Interviewer: An arginine on a strand stands out at this site on the mRNA interferase MazF from Alicyclobacillus. The target sequence is: MKMKHKIVLLPFPFDDLQSHKVRPALCLTEPISAHDHVVVAFISSQVPLHPLPTDIVLHAATDTFTLTGLKVSSVIRLHRMVSITTKIIRYELGHISDETRDLVASKLIQLFDIQHHLQ

The starting antibody Fv, numbered sequentially along each chain, is: VH: QVQLVQSGAEVRKPGASVTVSCKTSGYTFTDYWMVWVRQAPGQGLEWMGVILPATGLKYFAQKFKGRVTLTRDTSTSTVFMELSSLRSDDTAIYYCAREPPYRLGGGKFYSGMFWGQGTLVTVSS VL: DIVMTQSPLSLPVTPGEAASISCRSSQSLSASDAVTFLDWYLQKPGQSPQLLIYLVSNRHTGVPHRFSGSGSGTEFTLKISRVEAEDVGVYYCMQSFDGYTFGQGTKVEIK

Predicted complex (target, then binder):
């Protein structure tokens, strides 16, 4: 089952506000182990005025935006990640473009300070 | 060959508790959400709560928070719903229903819930 | 919890007539306006509910084409283009965006 780079809808189980409301998320991994866990990052339609360095804004005007299945400009919040069972996923919306995929990889390296450590 | 077999009818007095069991067969128990819904005589459907047997993850309708407990036993493929502090307006048929998982790659949605036969709980003084 | 309000609650029809059932939600049923989590169920007398329409407008397998769903935002409609005797029962809208909640039900009966 291929899940990495897909945008899915699921109830976030560990949100400080609401754990059962359906929200979009980006799959960062394929299913891991026999338990089908996937690491996901939260997506919000509330695009901040000053995005964090590791945020990725998905602009609705971008040519590849329709691949995502989202209808409004959104932000991928890479620092907001969680491991979940694939069984809570309610719907598959779409996927990110190759360009956004490369940007995600770069921002994950930045988020975990991997490049600095490897130098 | 999916089967959801619920425990038999119950009679209780106000203030007591009741537990309804839902034993499953014919499918992989841990792969599907189990939803609990009730229907009072001559009334509509009322959602109570849901549990995912794989993890024990659960959430409840606001009306039932604090009174409903959902548990499962994976060794017997059985889900349990306990309703406490019973009142006469809790008299209803209680259903368990298996909700199909939202599977990736295979489509957007599948058929609706697969329902148990219902359990009549009567609360009378 | 999201409140679902149906109208009418009782709908006597003559066979062959069209029927229309409205459902209103207390808030949006969509994440990012992408997908709307609104389904329609029919409970025939003495039976468990059965799915008719999922995600606003998609007919469930085996559901006759005389059933159609539509709507957006917080307003949704189920239509039956030509009611048949087998269509009697109680129709429910249900949201599954934030938990689950049902409308009050619309009893369709032959007059």
């Amino acid at each position: 089952m291929k899940m990495k780079h897909k945008i899915v809808l699921l109830p976030f189980p560990f949100d400080d506000l609401q754990s059962h409301k359906v929200r979009p998320a980006l799959c960062l991994t394929e299913p891991i182990s026999a338990h089908d866990h996937v690491v996901v990052a939260f997506i919000s339609s509330q695009v901040p005025l000053h995005p964090l360095p590791t945020d990725i804004v998905l602009h609705a005007a971008t040519d590849t935006f329709t691949l995502t299945g989202l209808k409004v400009s959104s932000v991928i919040r890479l620092h907001r990640m969680v491991s979940i069972t694939t069984k809570i996923i309610r719907y598959e919306l779409g996927h990110i473009s190759d360009e956004t995929r490369d940007l995600v990889a770069s921002k994950l390296i930045q988020l975990f300070d991997i490049q600095h450590h490897l130098q | 060959q999916v089967q959801l077999v619920q425990s038999g009818a119950e009679v209780r007095k106000p203030g007591a508790s009741v537990t309804v069991s839902c034993k499953t067969s014919g499918y992989t128990f841990t792969d599907y959400w189990m939803v609990w819904v009730r229907q009072a005589p001559g009334q509509g459907l009322e959602w109570m709560g849901v549990i995912l047997p794989a993890t024990g993850l659960k959430y409840f309708a606001q009306k039932f928070k604090g009174r409903v407990t959902l548990t499962r036993d994976t060794s017997t493929s059985t889900v349990f719903m306990e309703l406490s502090s019973l009142r006469s307006d809790d008299t209803a048929i209680y259903y368990c229903a298996r909700e199909p998982p939202y599977r990736l790659g295979g489509g957007k949605f599948y058929s609706g819930m697969f329902w148990g036969q219902g359990t009549l709980v009567t609360v009378s003084s | 919890d999201i409140v679902m309000t149906q109208s009418p609650l009782s709908l006597p029809v003559t066979p062959g007539e069209a029927a229309s059932i409205s459902c209103r939600s207390s808030q949006s049923l969509s994440a990012s306006d992408a997908v709307t989590f609104l389904d329609w169920y029919l409970q025939k007398p003495g039976q468990s509910p059965q799915l008719l329409i999922y995600l606003v407008s998609n007919r469930h397998t085996g559901v006759p084409h005389r059933f159609s769903g539509s709507g957006s935002g917080t307003e949704f409609t189920l239509k039956i283009s030509r009611v048949e005797a087998e269509d009697v029962g109680v129709y429910y809208c249900m949201q599954s965006f934030d938990g689950y909640t049902f409308g009050q039900g619309t009893k369709v009966e032959i007059k």

How does it sit?

Designer: That arginine, target R90, touches heavy Y102 and light F37 and hydrogen-bonds with light S96. Heavy D31 forms a salt bridge with target K87, while light CDR3 meets target H20 to V22. Every structure and binding outcome here comes from prediction, not measurement.

Interviewer: Evaluate light L55V: is the predicted binding better, worse or equivalent?

Designer: Worse. This CDR2 leucine rests against target Y91, and the shorter valine apparently cannot reach. Light D98 also loses its hydrogen bond to target H20.

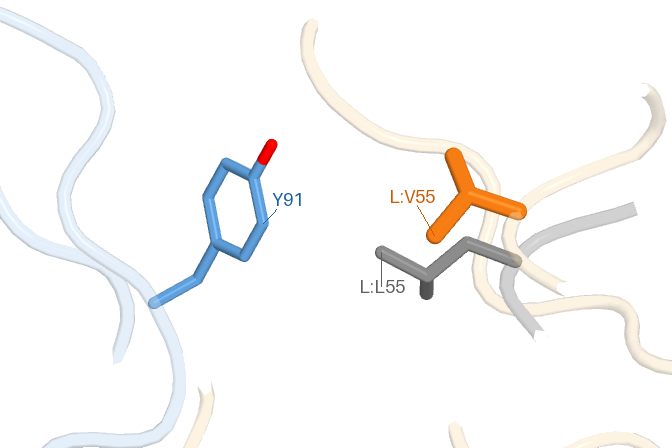
Light L55V near target Y91, with the old side chain gray, the new one orange and target residues blue. Throughout, dashed lines are the polar contacts of just the one model drawn; a bond that most other predictions lack is treated as absent in the text.

Interviewer: Is a variant with heavy D31Q, L52D and Y102Q plus light D98Q predicted to bind better?

Designer: No, far worse, with no reliable pose. It removes the charge paired with target K87, the leucine beside that lysine, the ring against target R90 and the aspartate bonded to target H20. Any of these could matter.

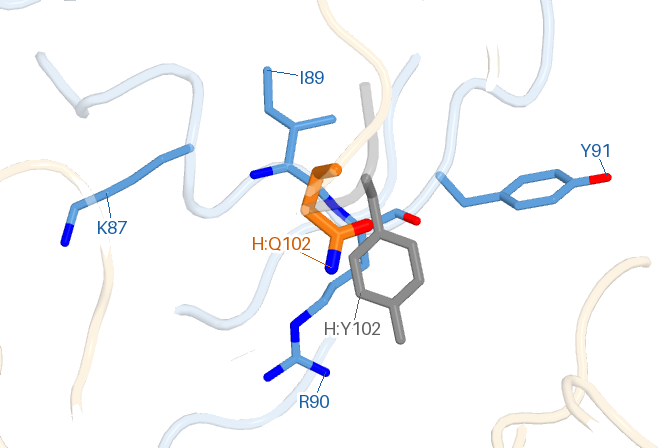
Heavy Y102Q with target K87, I89, R90 and Y91.

Interviewer: Is heavy Y102W alone expected to bind more strongly?

Designer: No, about as well. Tryptophan keeps this CDR3 position against target R90 and adds target Y91. Either aromatic ring seems adequate, so the starting design stays.

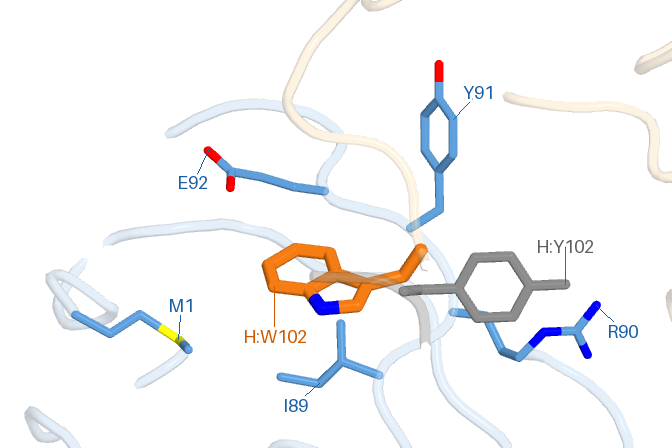
Heavy Y102W with target I89 to E92.

Interviewer: Are heavy T30W and Y102E with light A34Q and D98H a predicted upgrade or downgrade?

Designer: A large downgrade, and the placement is uncertain. Heavy Y102 again loses its ring, and light D98 its negative charge near target K21. Larger residues also arrive beside target K87 and L93, so no single cause emerges.

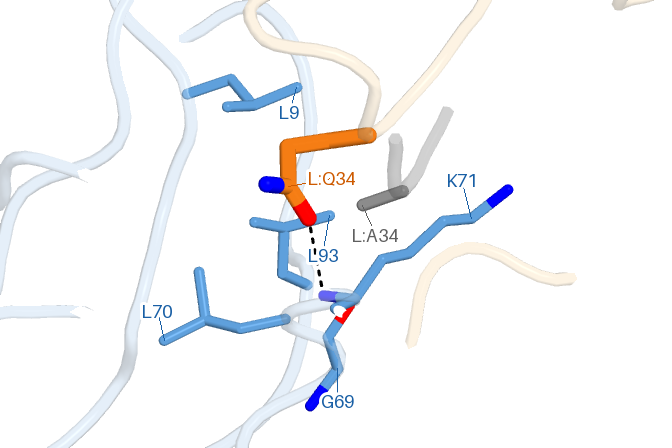
Light A34Q with target L9, G69, K71 and L93.

Interviewer: How does the next trial, light S32K, fare in prediction?

Designer: Far worse, with no convincing pose. This CDR1 serine grazes several target residues, including P24, L70 and K71. A long, positive side chain may be crowded there, or repelled by the target lysine.

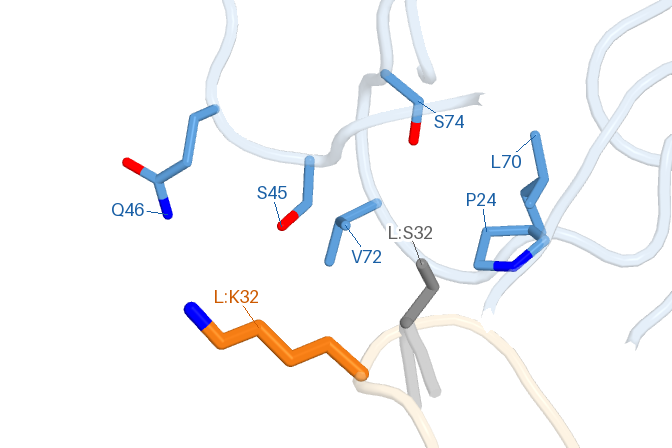
Light S32K with target P24, S45, L70 and V72.

Interviewer: Do heavy L57Q and F109W with light D33W and F37Q improve predicted binding?

Designer: No, it is far worse and lacks a dependable pose. Light F37 lies against target L9, V22 and R90, a patch that probably suits a ring better than a polar amide. The other positions have little or no contact, but could share the blame.

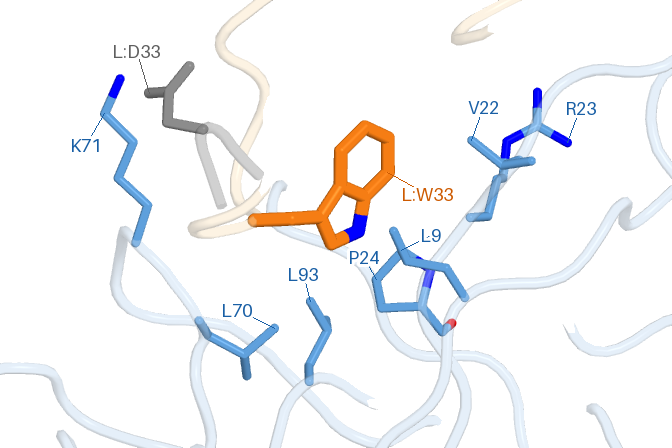
Light D33W with target L9, V22, K71 and L93.

Interviewer: Is light D33K a stronger binder in the model?

Designer: Yes, and it becomes the best design so far. The aspartate only brushes target K71 and V72, and the lysine holds no lasting contact, so local contacts don't explain the gain. The pose shifts: heavy D31, Y32 and W33 gain target T85, K87 and P11 respectively, while heavy L52 and light A34 and V35 lose contacts.

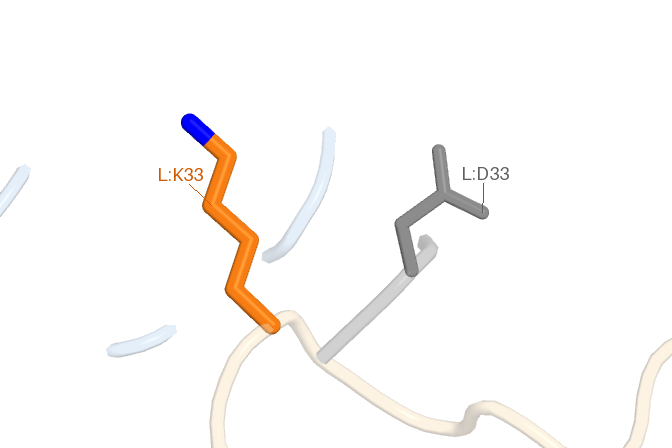
Light D33K, with the old binder laid onto the new pose and no target residue close enough to draw.

Interviewer: On that design, are heavy G105E and G106I with light S32P and F37V an expected upgrade or downgrade?

Designer: A steep downgrade, without a trustworthy pose. Valine offers the hydrophobic patch less surface than light F37, and light S32, now against target L93, becomes a rigid proline. Replacing the glycines may also restrict heavy CDR3.

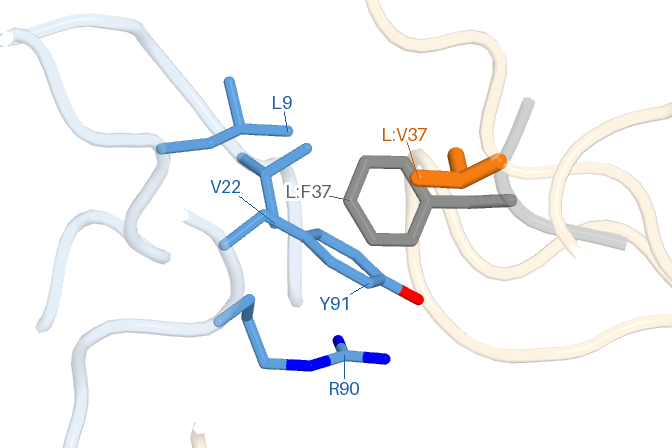
Light F37V with target L9, V22, R90 and Y91.

Interviewer: Evaluate the prediction for heavy Y102L and L104S with light F37V and D98G.

Designer: Far worse, with no clear placement. In the best design so far, heavy Y102 and L104 cover target I89 and Y91, and light D98 hydrogen-bonds to target S19. All these side chains shrink, as does light F37, so lost surface is a plausible cause.

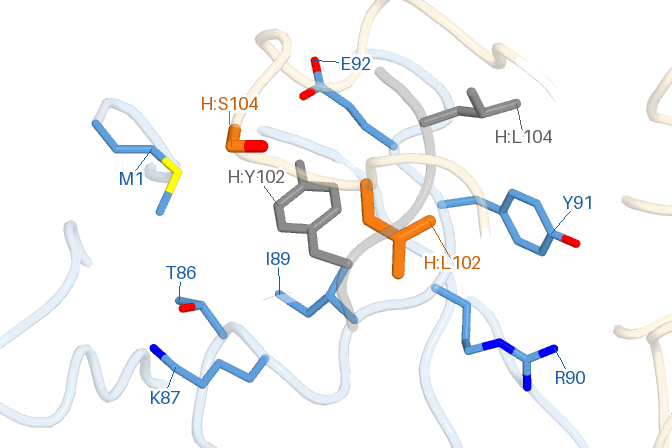
Heavy Y102L and L104S with target K87, I89, R90 and Y91.

Interviewer: Are heavy L52H, A54G and P101R with light A34R predicted to bind better?

Designer: Yes, and all are carried forward. Light A34 only skims target Y91, whereas arginine reaches the backbone of target T66 and L93, donating hydrogen bonds, and lies against target G69 and L93. Heavy H52 trades a faint touch on target P13 for packing against I88, and heavy G54 stays out of contact. Heavy R101 presses closer to target K87 than the proline, despite their like charges. Heavy E99 and G105 also gain target R90 and E92, though some other contacts go. No substitution can take the credit alone.

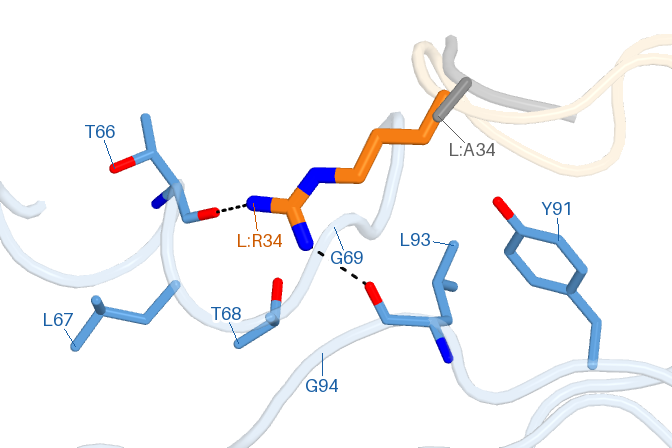
Light A34R with target T66, G69, Y91 and L93.

Interviewer: Does heavy R103K strengthen modelled binding?

Designer: No, it is about the same and isn't kept. Both side chains are positive, and neither engages the target consistently.

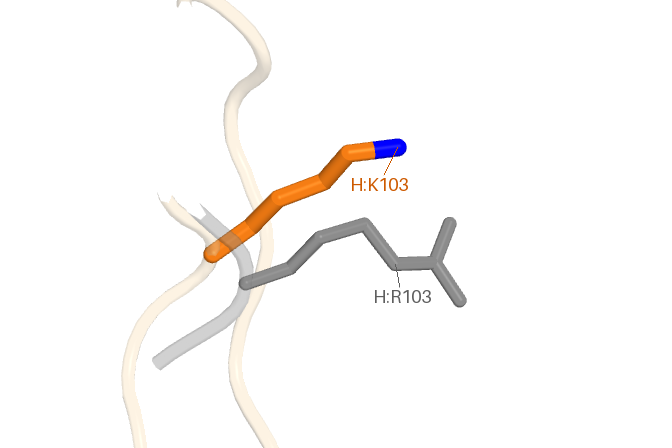
Heavy R103K, with no target residue close enough to draw.

Interviewer: Is light A31W a predicted upgrade or downgrade?

Designer: A downgrade. Alanine just grazes target L9, while tryptophan spreads over target L9, P24, L70 and L93 and hydrogen-bonds to the V22 backbone. However, light S32 loses target L93 and heavy Y102 loses target Y91. The bulk may displace useful contacts.

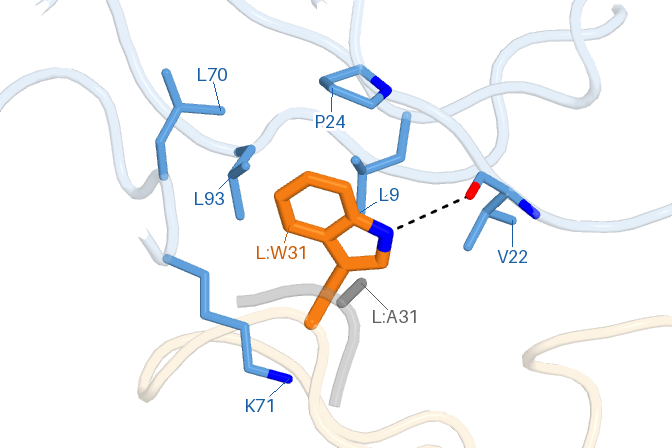
Light A31W with target L9, V22, P24, L70 and L93.

Interviewer: What is the computed verdict on heavy Y59E with light S30D, S32Q and D98V?

Designer: Far worse. Heavy E59 gains a hydrogen bond to the target H20 backbone but loses Q18, and light Q32 touches more than the serine. Meanwhile, light D30 and V98 forfeit hydrogen bonds to target K71 and S19, and light R34 lets go of target T66 and G69. The losses seem to outweigh the gains.

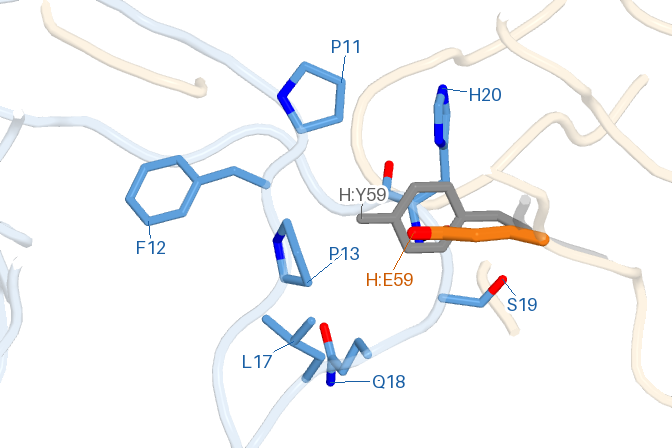
Heavy Y59E with target Q18, S19 and H20.

Interviewer: Is heavy Y110N predicted to be the better binder?

Designer: No, comparable. Neither residue at this CDR3 position makes a stable target contact, and the best design so far stands.

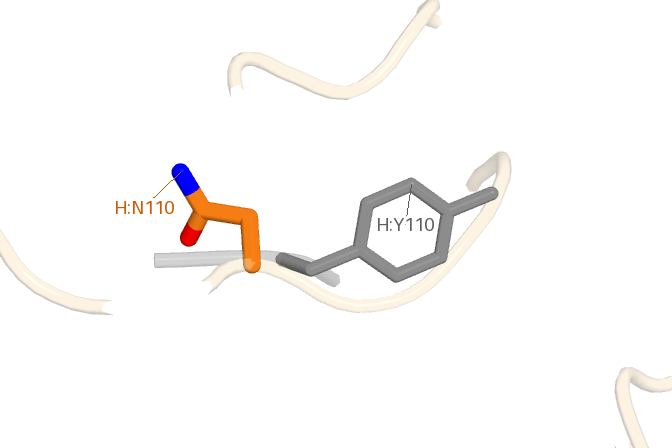
Heavy Y110N, with no target residue close enough to draw.

Interviewer: Would heavy D31E, Y59F, E99L and R101S be expected to bind more strongly?

Designer: No, far more weakly. Heavy E31 preserves the salt bridge to target K87, and heavy F59 still covers target S19 and H20. But heavy L99 gives up a salt bridge to target R90 and a hydrogen bond to H20, and heavy S101 leaves target K87. New hydrogen bonds from light CDR3 don't compensate. I suspect the lost glutamate, though it isn't isolated.

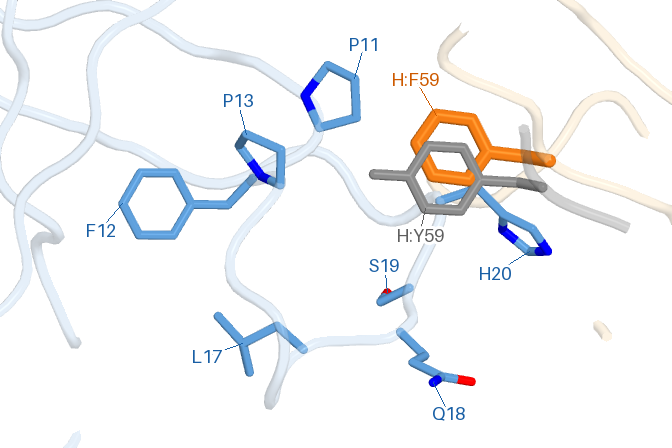
Heavy Y59F with target P11, S19 and H20.

Interviewer: Are heavy L57R with light S32N, F37L and F97L an upgrade or downgrade in prediction?

Designer: A large downgrade, with the pose unresolved. A charge replaces the leucine against target P13 and I88, which likely favor a nonpolar partner. Both light phenylalanines beside target V22 lose their rings, and the serine against target L93 grows.

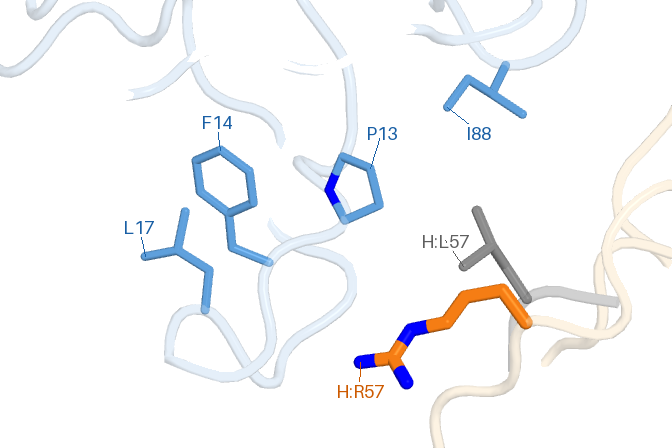
Heavy L57R, laid onto the earlier design's pose, with target P13, F14, L17 and I88.

Interviewer: Evaluate predicted binding for heavy Y59H and G106R with light F37D and S96E.

Designer: Far worse, with no credible pose. Light S96E might seem to suit target R90, but serine already hydrogen-bonds there, and light F37D puts a charge against hydrophobic target L9 and V22. The heavy substitutions shrink the ring at target H20 and add bulk near target K6 and E92. Their effects can't be separated.

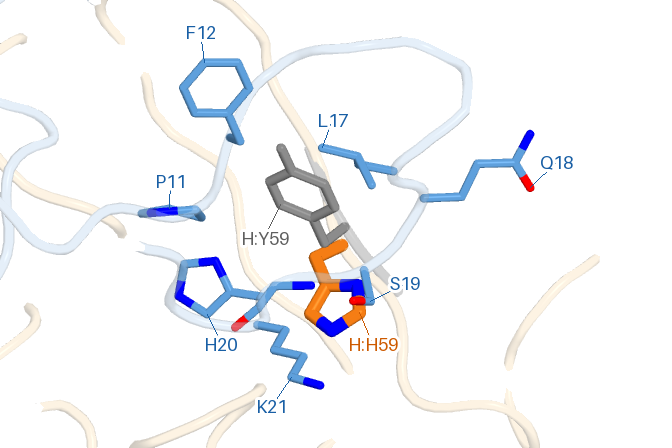
Heavy Y59H, laid onto the earlier design's pose, with target Q18 to K21.

Interviewer: Which design comes out best overall?

Designer: The one carrying light D33K and A34R with heavy L52H, A54G and P101R. It is predicted to bind far better than the start, with moderate confidence in the interface. Its sequence is: VH: QVQLVQSGAEVRKPGASVTVSCKTSGYTFTDYWMVWVRQAPGQGLEWMGVIHPGTGLKYFAQKFKGRVTLTRDTSTSTVFMELSSLRSDDTAIYYCAREPRYRLGGGKFYSGMFWGQGTLVTVSS VL: DIVMTQSPLSLPVTPGEAASISCRSSQSLSASKRVTFLDWYLQKPGQSPQLLIYLVSNRHTGVPHRFSGSGSGTEFTLKISRVEAEDVGVYYCMQSFDGYTFGQGTKVEIK

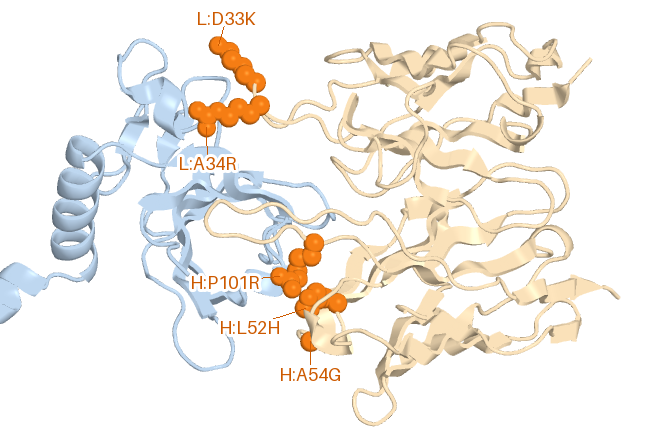
The final complex, with the target pale blue, the binder pale orange and side chains that differ from the start as orange spheres.

Interviewer: What does this target want from a binder?

Designer: The predictions favor surrounding target R90 with an acid at heavy 99, a small hydrogen-bonding residue at light 96 and an aromatic at light 37. They favor an acid at heavy 31 for target K87, nonpolar packing from heavy W33 and L57 on target I88, and heavy Y59 with light F97 and D98 along target Q18 to V22. Light R34 supplies reach to the target backbone. Much of this rests on contacts and grouped substitutions.

Single substitutions give firmer guidance: lysine over aspartate at light 33, leucine over valine at light 55, and, in the starting design, tyrosine or tryptophan at heavy 102. The predictions argue against lysine at light 32 and tryptophan at light 31, where extra contacts still come with weaker modelled binding.